Nanobody replacements against a Cytophagales response regulator

Target, a response regulator from Cytophagales: MDKKSVLVVDDERDICMILSAMLEKKGFDVSVAYSHETAEKIIDEIKNKSIAFIDINLPDGDGYSLATRLKKKSNDAIVYLISARETPEDSDLKQSMADGFISKPFSKKEIFEAINNEEL

Starting nanobody binder, numbered sequentially along its chain: QVQLQESGGGLVQAGGSLRLSCAASGQTGRLAQTGWFRQAPGKEREFVALIIDIFDITYYADSVQGRFTISRDNAETTVYLQMNSLKPEDTAVYYCAAGDRFTLFDEEEYDYWGQGTQVTVSS

Modelled complex:
Amino acid sequence: MDKKSVLVVDDERDICMILSAMLEKKGFDVSVAYSHETAEKIIDEIKNKSIAFIDINLPDGDGYSLATRLKKKSNDAIVYLISARETPEDSDLKQSMADGFISKPFSKKEIFEAINNEEL
Amino acid sequence: QVQLQESGGGLVQAGGSLRLSCAASGQTGRLAQTGWFRQAPGKEREFVALIIDIFDITYYADSVQGRFTISRDNAETTVYLQMNSLKPEDTAVYYCAAGDRFTLFDEEEYDYWGQGTQVTVSS
């Protein structure tokens, strides 16, 4: 049985560490990228249904384009965008194909609800 | 709501040790992080240490790294700060703080605060 994969994309290393620890404890196989470029490489190699938490603001690109890239690679992938700003405009969210949005700072509940929506 | 109560402060000679306790009560299951801040006379309150709920990730200010240890009990309702090799510059009021969100070092984002406990380190 393949473990479900989670991709975490954020240039803030502490956020990646916290998310990774939380998700690994829930039994996920977690990949981490600290940049847009690294995230693109990981996304291009994804073979299984996956969940992603992607920060909108990255030093070398935006998270909207990563969400779109992942959805085109794996149509059934589930993508949550993360932002320290107010909720993205509805048009931006729809255009990215992301499934949802989580504000920074986030709570345990918000992350657990996102991954619970992925139970099959 | 969550309430926090500190204990364990006091007067100690330089080089000595103290252990602070922060007991949490109420809806403690929502807590994402618990930590310690301190405020010396005439200074801004500053971060000391924190522990992330449920995965035991810890962070320390550089000034206390290797001397202080943050931990929590098995029931996860009490957080401890073991302070070893104390120095006069560790003299401060120590505050326990906790929050529902992963804000790490931003004291303004912590939701719950204790009333503080005085630690005095004499030379």

All structures and outcomes here are computed predictions, with no experiment to confirm them.

1. Assume Asp100→Arg/Arg101→Tyr/Phe105→Tyr is introduced into CDR3 of the starting binder, the first template. Arg101 lies against target Pro105 and Phe106, hydrogen-bonds to the Pro105 backbone and forms a salt bridge with Glu110. Asp100 and Phe105 only graze target Ser107 and Asp14, respectively. Is binding predicted to drop? Result: Yes, sharply, so the template stays. No reliable binding arrangement emerges, and the loss cannot be assigned to any one replacement.

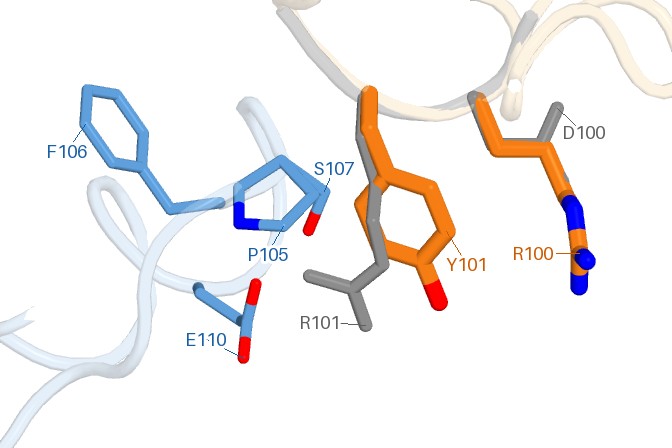
Binder Asp100→Arg/Arg101→Tyr with target Pro105, Phe106, Ser107 and Glu110, showing old side chains in gray, new ones in orange and target residues in blue. Only one of the repeated predictions is pictured each time, with dashes for its possible hydrogen bonds; the text follows the consensus of the predictions, so the two can differ.

2. Binder Ile54, in CDR2, rests against target Lys108 and Phe112. Is Ile54→Val harmful or helpful to the modelled complex? Result: Neither, and the template is kept. Valine touches target Ala21 and Met22 instead, perhaps trading one nonpolar contact surface for a comparable one.

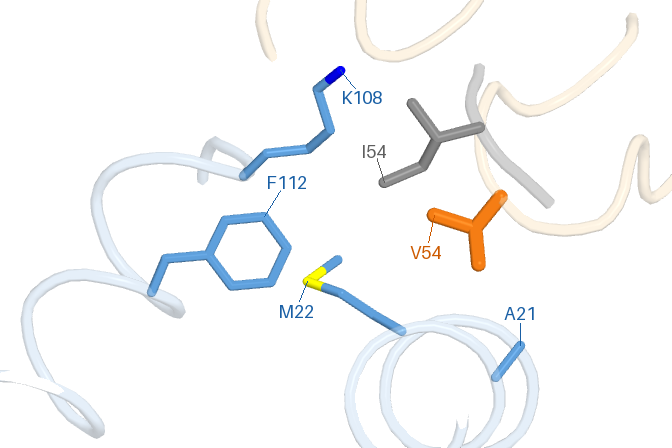
Binder Ile54→Val with target Ala21, Met22, Lys108 and Phe112.

3. Binder Gly29, in CDR1, hydrogen-bonds through its backbone to target Lys108. In CDR3, Asp100 grazes target Ser107, while the binder's Glu108 makes no lasting contact. Would Gly29→Asp/Asp100→Glu/Glu108→Arg strengthen the predicted grip? Result: Yes, and this variant becomes the template. Asp29 keeps the backbone bond, Glu100 brushes target Ser107 and Lys108, and Arg108 stays out of steady contact. Extra negative charge near target Lys108 may help, but the contacts change little and no replacement is tested alone.

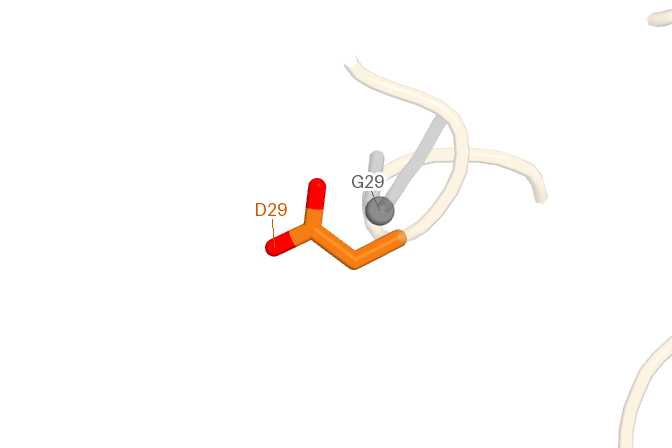
Binder Gly29→Asp, with no target residue near enough to draw.

4. Binder Arg101 still lies against target Pro105 and Phe106, with polar links to the Pro105 backbone and Glu110. How should the Arg101→Asn variant rank against the template in predicted binding? Result: Below it, so arginine stays. Asparagine keeps the packing but loses the hydrogen bond and salt bridge. Its short, polar side chain probably offers little in exchange.

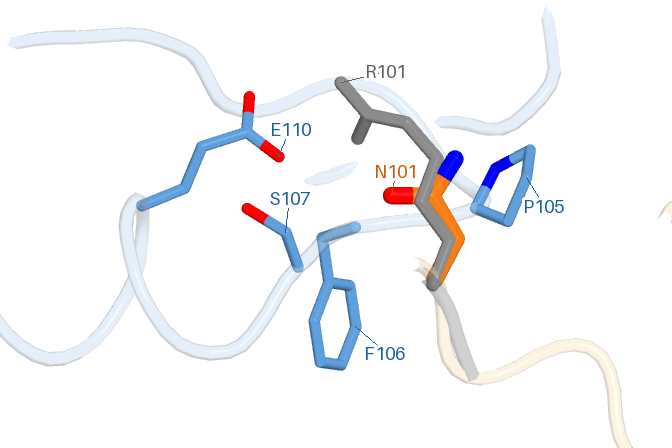
Binder Arg101→Asn with target Pro105, Phe106, Ser107 and Glu110.

5. Assume Arg30→Lys is introduced in CDR1, where the arginine only skims target Lys108. Is binding predicted to drop? Result: No, it is predicted to stay level, and the template is unchanged. Lysine keeps the positive charge and the same marginal contact, which likely explains the tolerance.

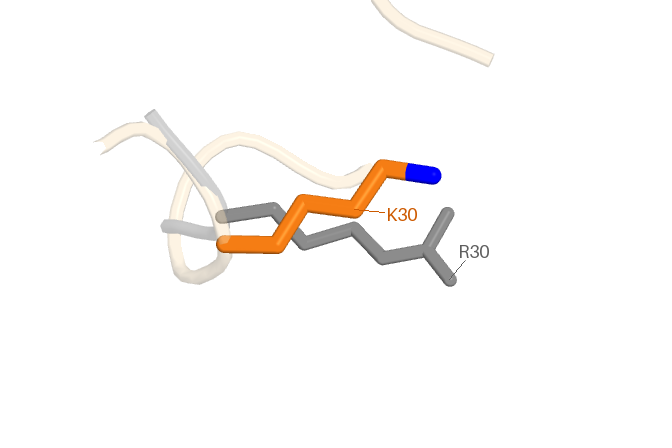
Binder Arg30→Lys, with no target residue near enough to draw.

6. Binder Phe102, in CDR3, nestles among target Ile18, Met22, Phe106 and Lys108, and its backbone hydrogen-bonds to that of Phe106. Is Phe102→Leu harmful or helpful to the modelled complex? Result: Very harmful, and the variant is dropped. The binder can no longer be placed reliably on the target. Leucine is also hydrophobic, so this site probably depends on the size and flat shape of the ring.

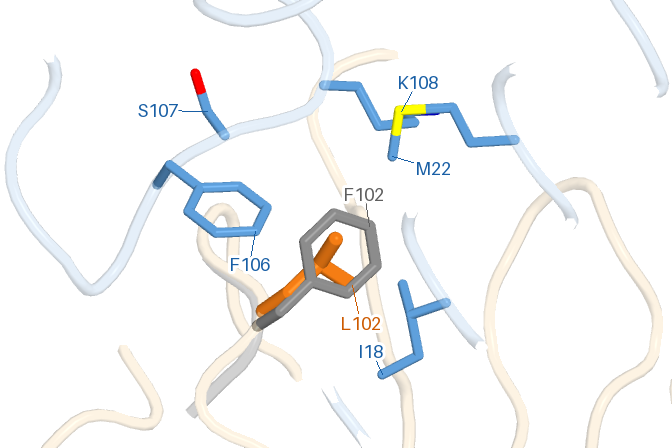
Binder Phe102→Leu with target Ile18, Met22, Phe106, Ser107 and Lys108.

7. Would Arg101→His, replacing the binder residue that links to the target's Pro105 backbone and Glu110, strengthen the predicted grip? Result: No, it is predicted to weaken it, and the template stays. Histidine lies against target Pro105, Phe106 and Ser107 but makes neither polar link. Packing by its polar, mostly uncharged ring apparently does not make up the difference.

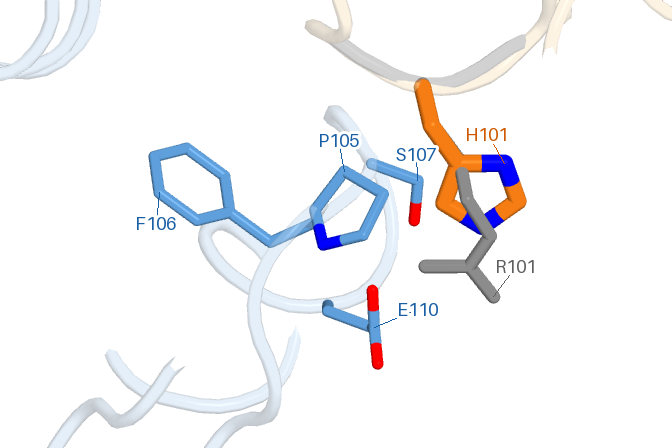
Binder Arg101→His with target Pro105, Phe106, Ser107 and Glu110.

8. Binder Phe102 contacts target Ile18, Met22, Phe106 and Lys108. How should the Phe102→Trp variant rank against the template in predicted binding? Result: Far below it, so phenylalanine stays. No dependable complex is modelled. The larger ring system may not fit, which together with the leucine result suggests a narrow tolerance for size and shape.

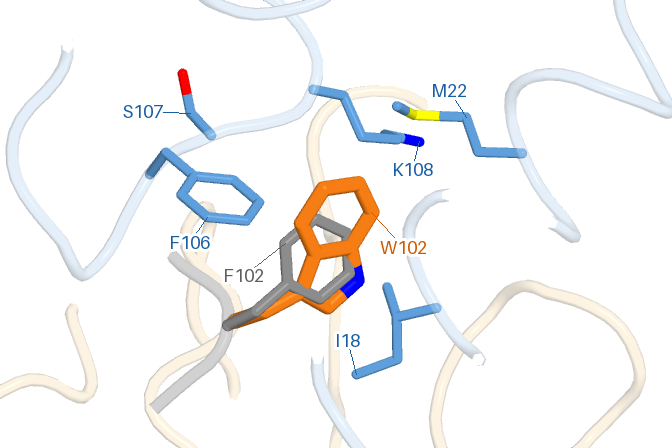
Binder Phe102→Trp with target Ile18, Met22, Phe106, Ser107 and Lys108.

9. Assume Phe55→Val is introduced in CDR2, where the ring leans on target Ala21. Is binding predicted to drop? Result: No, it is predicted to rise, and this variant becomes the template. Valine touches both Ala21 and Met22 of the target. Binder Ile54 gains a backbone hydrogen bond to target Lys25 and contact with Phe112, while binder Ile57 now reaches target Ile18. The smaller side chain probably lets the whole loop settle closer to the target helix.

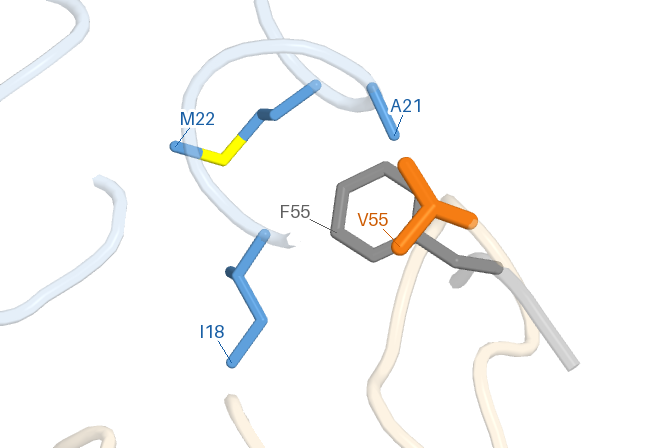
Binder Phe55→Val with target Ile18, Ala21 and Met22.

10. Binder Ile52, in CDR2, touches target Ile18, Arg101 links to target Pro105 and Glu110, and Phe102 sits among target Ile18, Met22, Phe106 and Lys108. Is Ile52→Asn/Arg101→Met/Phe102→Trp harmful or helpful to the modelled complex? Result: Very harmful, and the template is kept. The binder has no reliable placement. Tryptophan alone caused a large predicted loss earlier and could suffice here, so the other replacements cannot be judged.

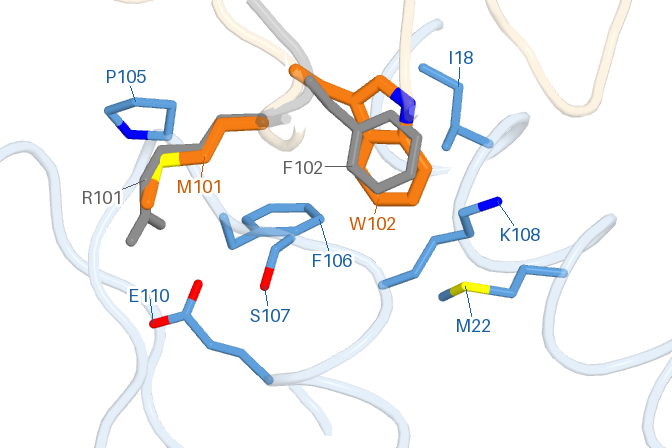
Binder Arg101→Met/Phe102→Trp with target Ile18, Met22, Pro105, Phe106, Ser107, Lys108 and Glu110.

11. Binder Ile54 now contacts target Met22, Lys25, Lys108 and Phe112, with its backbone bonded to Lys25. Would Ile54→Val strengthen the predicted grip in this setting? Result: No, predicted binding stays roughly where it was, and isoleucine is kept. Valine retains the backbone bond and the Lys108 contact, suggesting that the rest of the packing adds little.

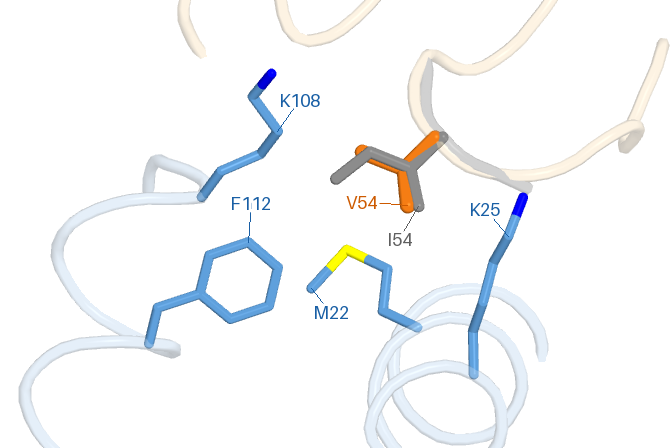
Binder Ile54→Val with target Met22, Lys25, Lys108 and Phe112.

12. Binder Arg101 retains its packing against target Pro105 and Phe106, its hydrogen bond and its salt bridge. How should the Arg101→Leu variant rank in predicted binding? Result: Level with the template, which stays. Leucine loses the polar links but lies against target Pro105, Phe106 and Ser107. Histidine touched the same residues and fared worse, so leucine's more hydrophobic surface may be what compensates, although the template has also changed since then.

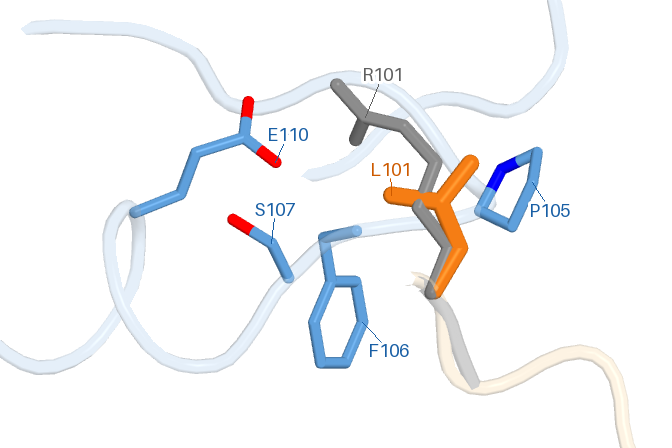
Binder Arg101→Leu with target Pro105, Phe106, Ser107 and Glu110.

13. Assume Thr34→Met/Ile54→Val/Arg101→Ser is introduced. Binder Thr34, in CDR1, has no lasting target contact, Ile54 touches target Met22, Lys25, Lys108 and Phe112, and Arg101 engages target Pro105, Phe106 and Glu110. Is binding predicted to drop? Result: Yes, and the variant is set aside. Met34 makes no steady contact, Val54 keeps only its backbone bond to Lys25, and Ser101 touches only Pro105. Serine is a plausible cause, since valine alone was neutral, but an effect of methionine cannot be excluded.

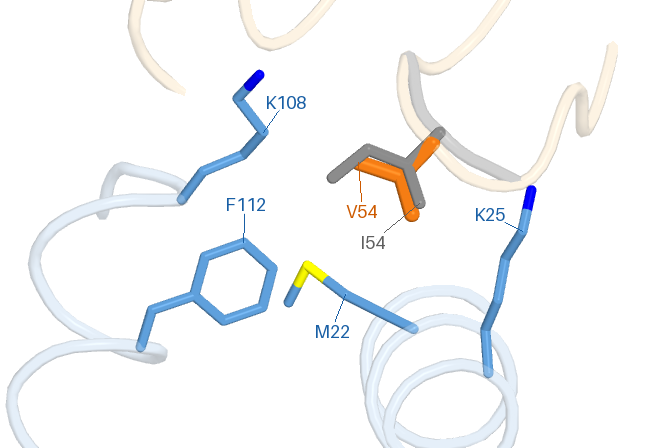
Binder Ile54→Val with target Met22, Lys25, Lys108 and Phe112.

14. Binder Gly99, in CDR3, makes no sustained contact with the target. Is Gly99→Ala harmful or helpful to the modelled complex? Result: Helpful, and this variant becomes the template. Alanine makes no sustained contact either, so contacts do not explain the gain. It restricts the backbone more than glycine does and may steady the loop carrying Arg101 and Phe102.

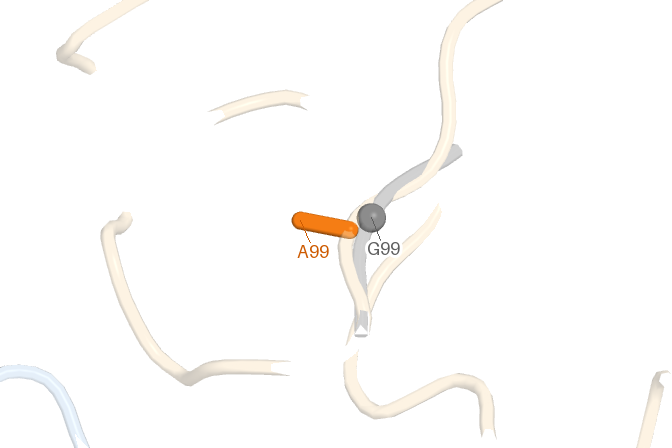
Binder Gly99→Ala, with no target residue near enough to draw.

15. Binder Ala32, in CDR1, only brushes target Lys108. Would Ala32→Asp strengthen the predicted grip? Result: No, predicted binding is about the same, and alanine stays. Aspartate meets target Ser107 and Lys108, forming a salt bridge with the lysine and a hydrogen bond to its backbone. The cost of stripping water from the charged groups may cancel these gains.

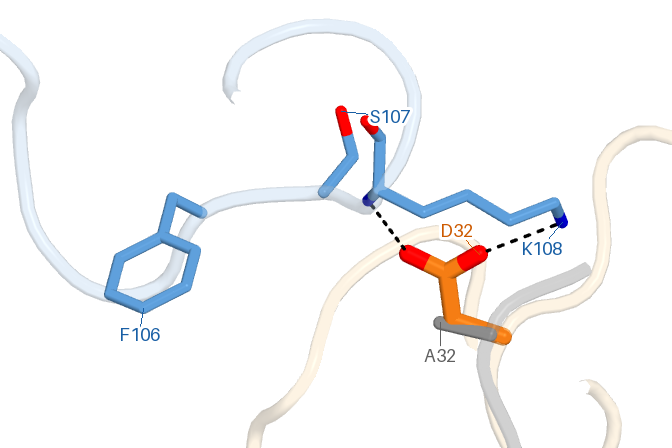
Binder Ala32→Asp with target Phe106, Ser107 and Lys108.

16. Binder Ile54 rests against target Met22, Lys108 and Phe112, with its backbone bonded to Lys25. How should the Ile54→Thr variant rank in predicted binding? Result: Level with the template, which is kept. Threonine preserves the backbone bond and leans on Lys25 instead. As with valine, isoleucine's particular packing appears dispensable.

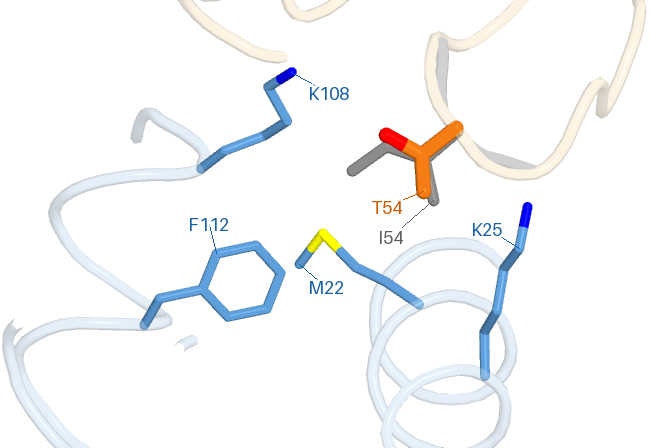
Binder Ile54→Thr with target Met22, Lys25, Lys108 and Phe112.

The best design overall carries Gly29→Asp/Phe55→Val/Gly99→Ala/Asp100→Glu/Glu108→Arg. It is predicted to bind far better than the starting nanobody, and its interface is modelled with confidence.

Final sequence: QVQLQESGGGLVQAGGSLRLSCAASGQTDRLAQTGWFRQAPGKEREFVALIIDIVDITYYADSVQGRFTISRDNAETTVYLQMNSLKPEDTAVYYCAAAERFTLFDEREYDYWGQGTQVTVSS

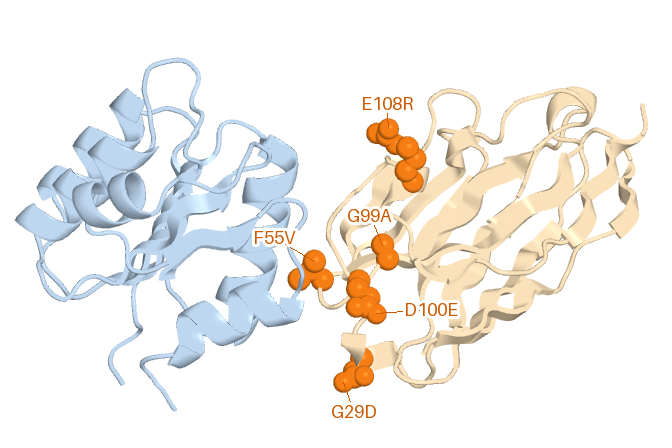
The whole final complex, with the target in pale blue, the binder in pale orange and side chains that differ from the start as orange spheres.

What does this target want from a binder? Above all, the predictions favor phenylalanine at binder position 102, set against target Ile18, Met22 and Phe106. At 101 they favor arginine, which reaches the target's Pro105 backbone and Glu110, although hydrophobic leucine does about as well. In CDR2 they prefer compact valine to phenylalanine at 55, facing target Ala21 and Met22, and accept isoleucine, valine or threonine at 54. Alanine is favored over glycine at 99, while Asp29, Glu100 and Arg108 are supported only as a set.

Binder Ile52, Ile57, Tyr59 and Leu104 cover target Asp14, Met17 and Ile18, and the CDR1 backbone at 29 and 31 holds target Lys108, but none of these binder positions is varied alone. The predictions argue against leucine or tryptophan at 102, against asparagine, histidine and possibly serine at 101, and against assuming that an added salt bridge will improve binding.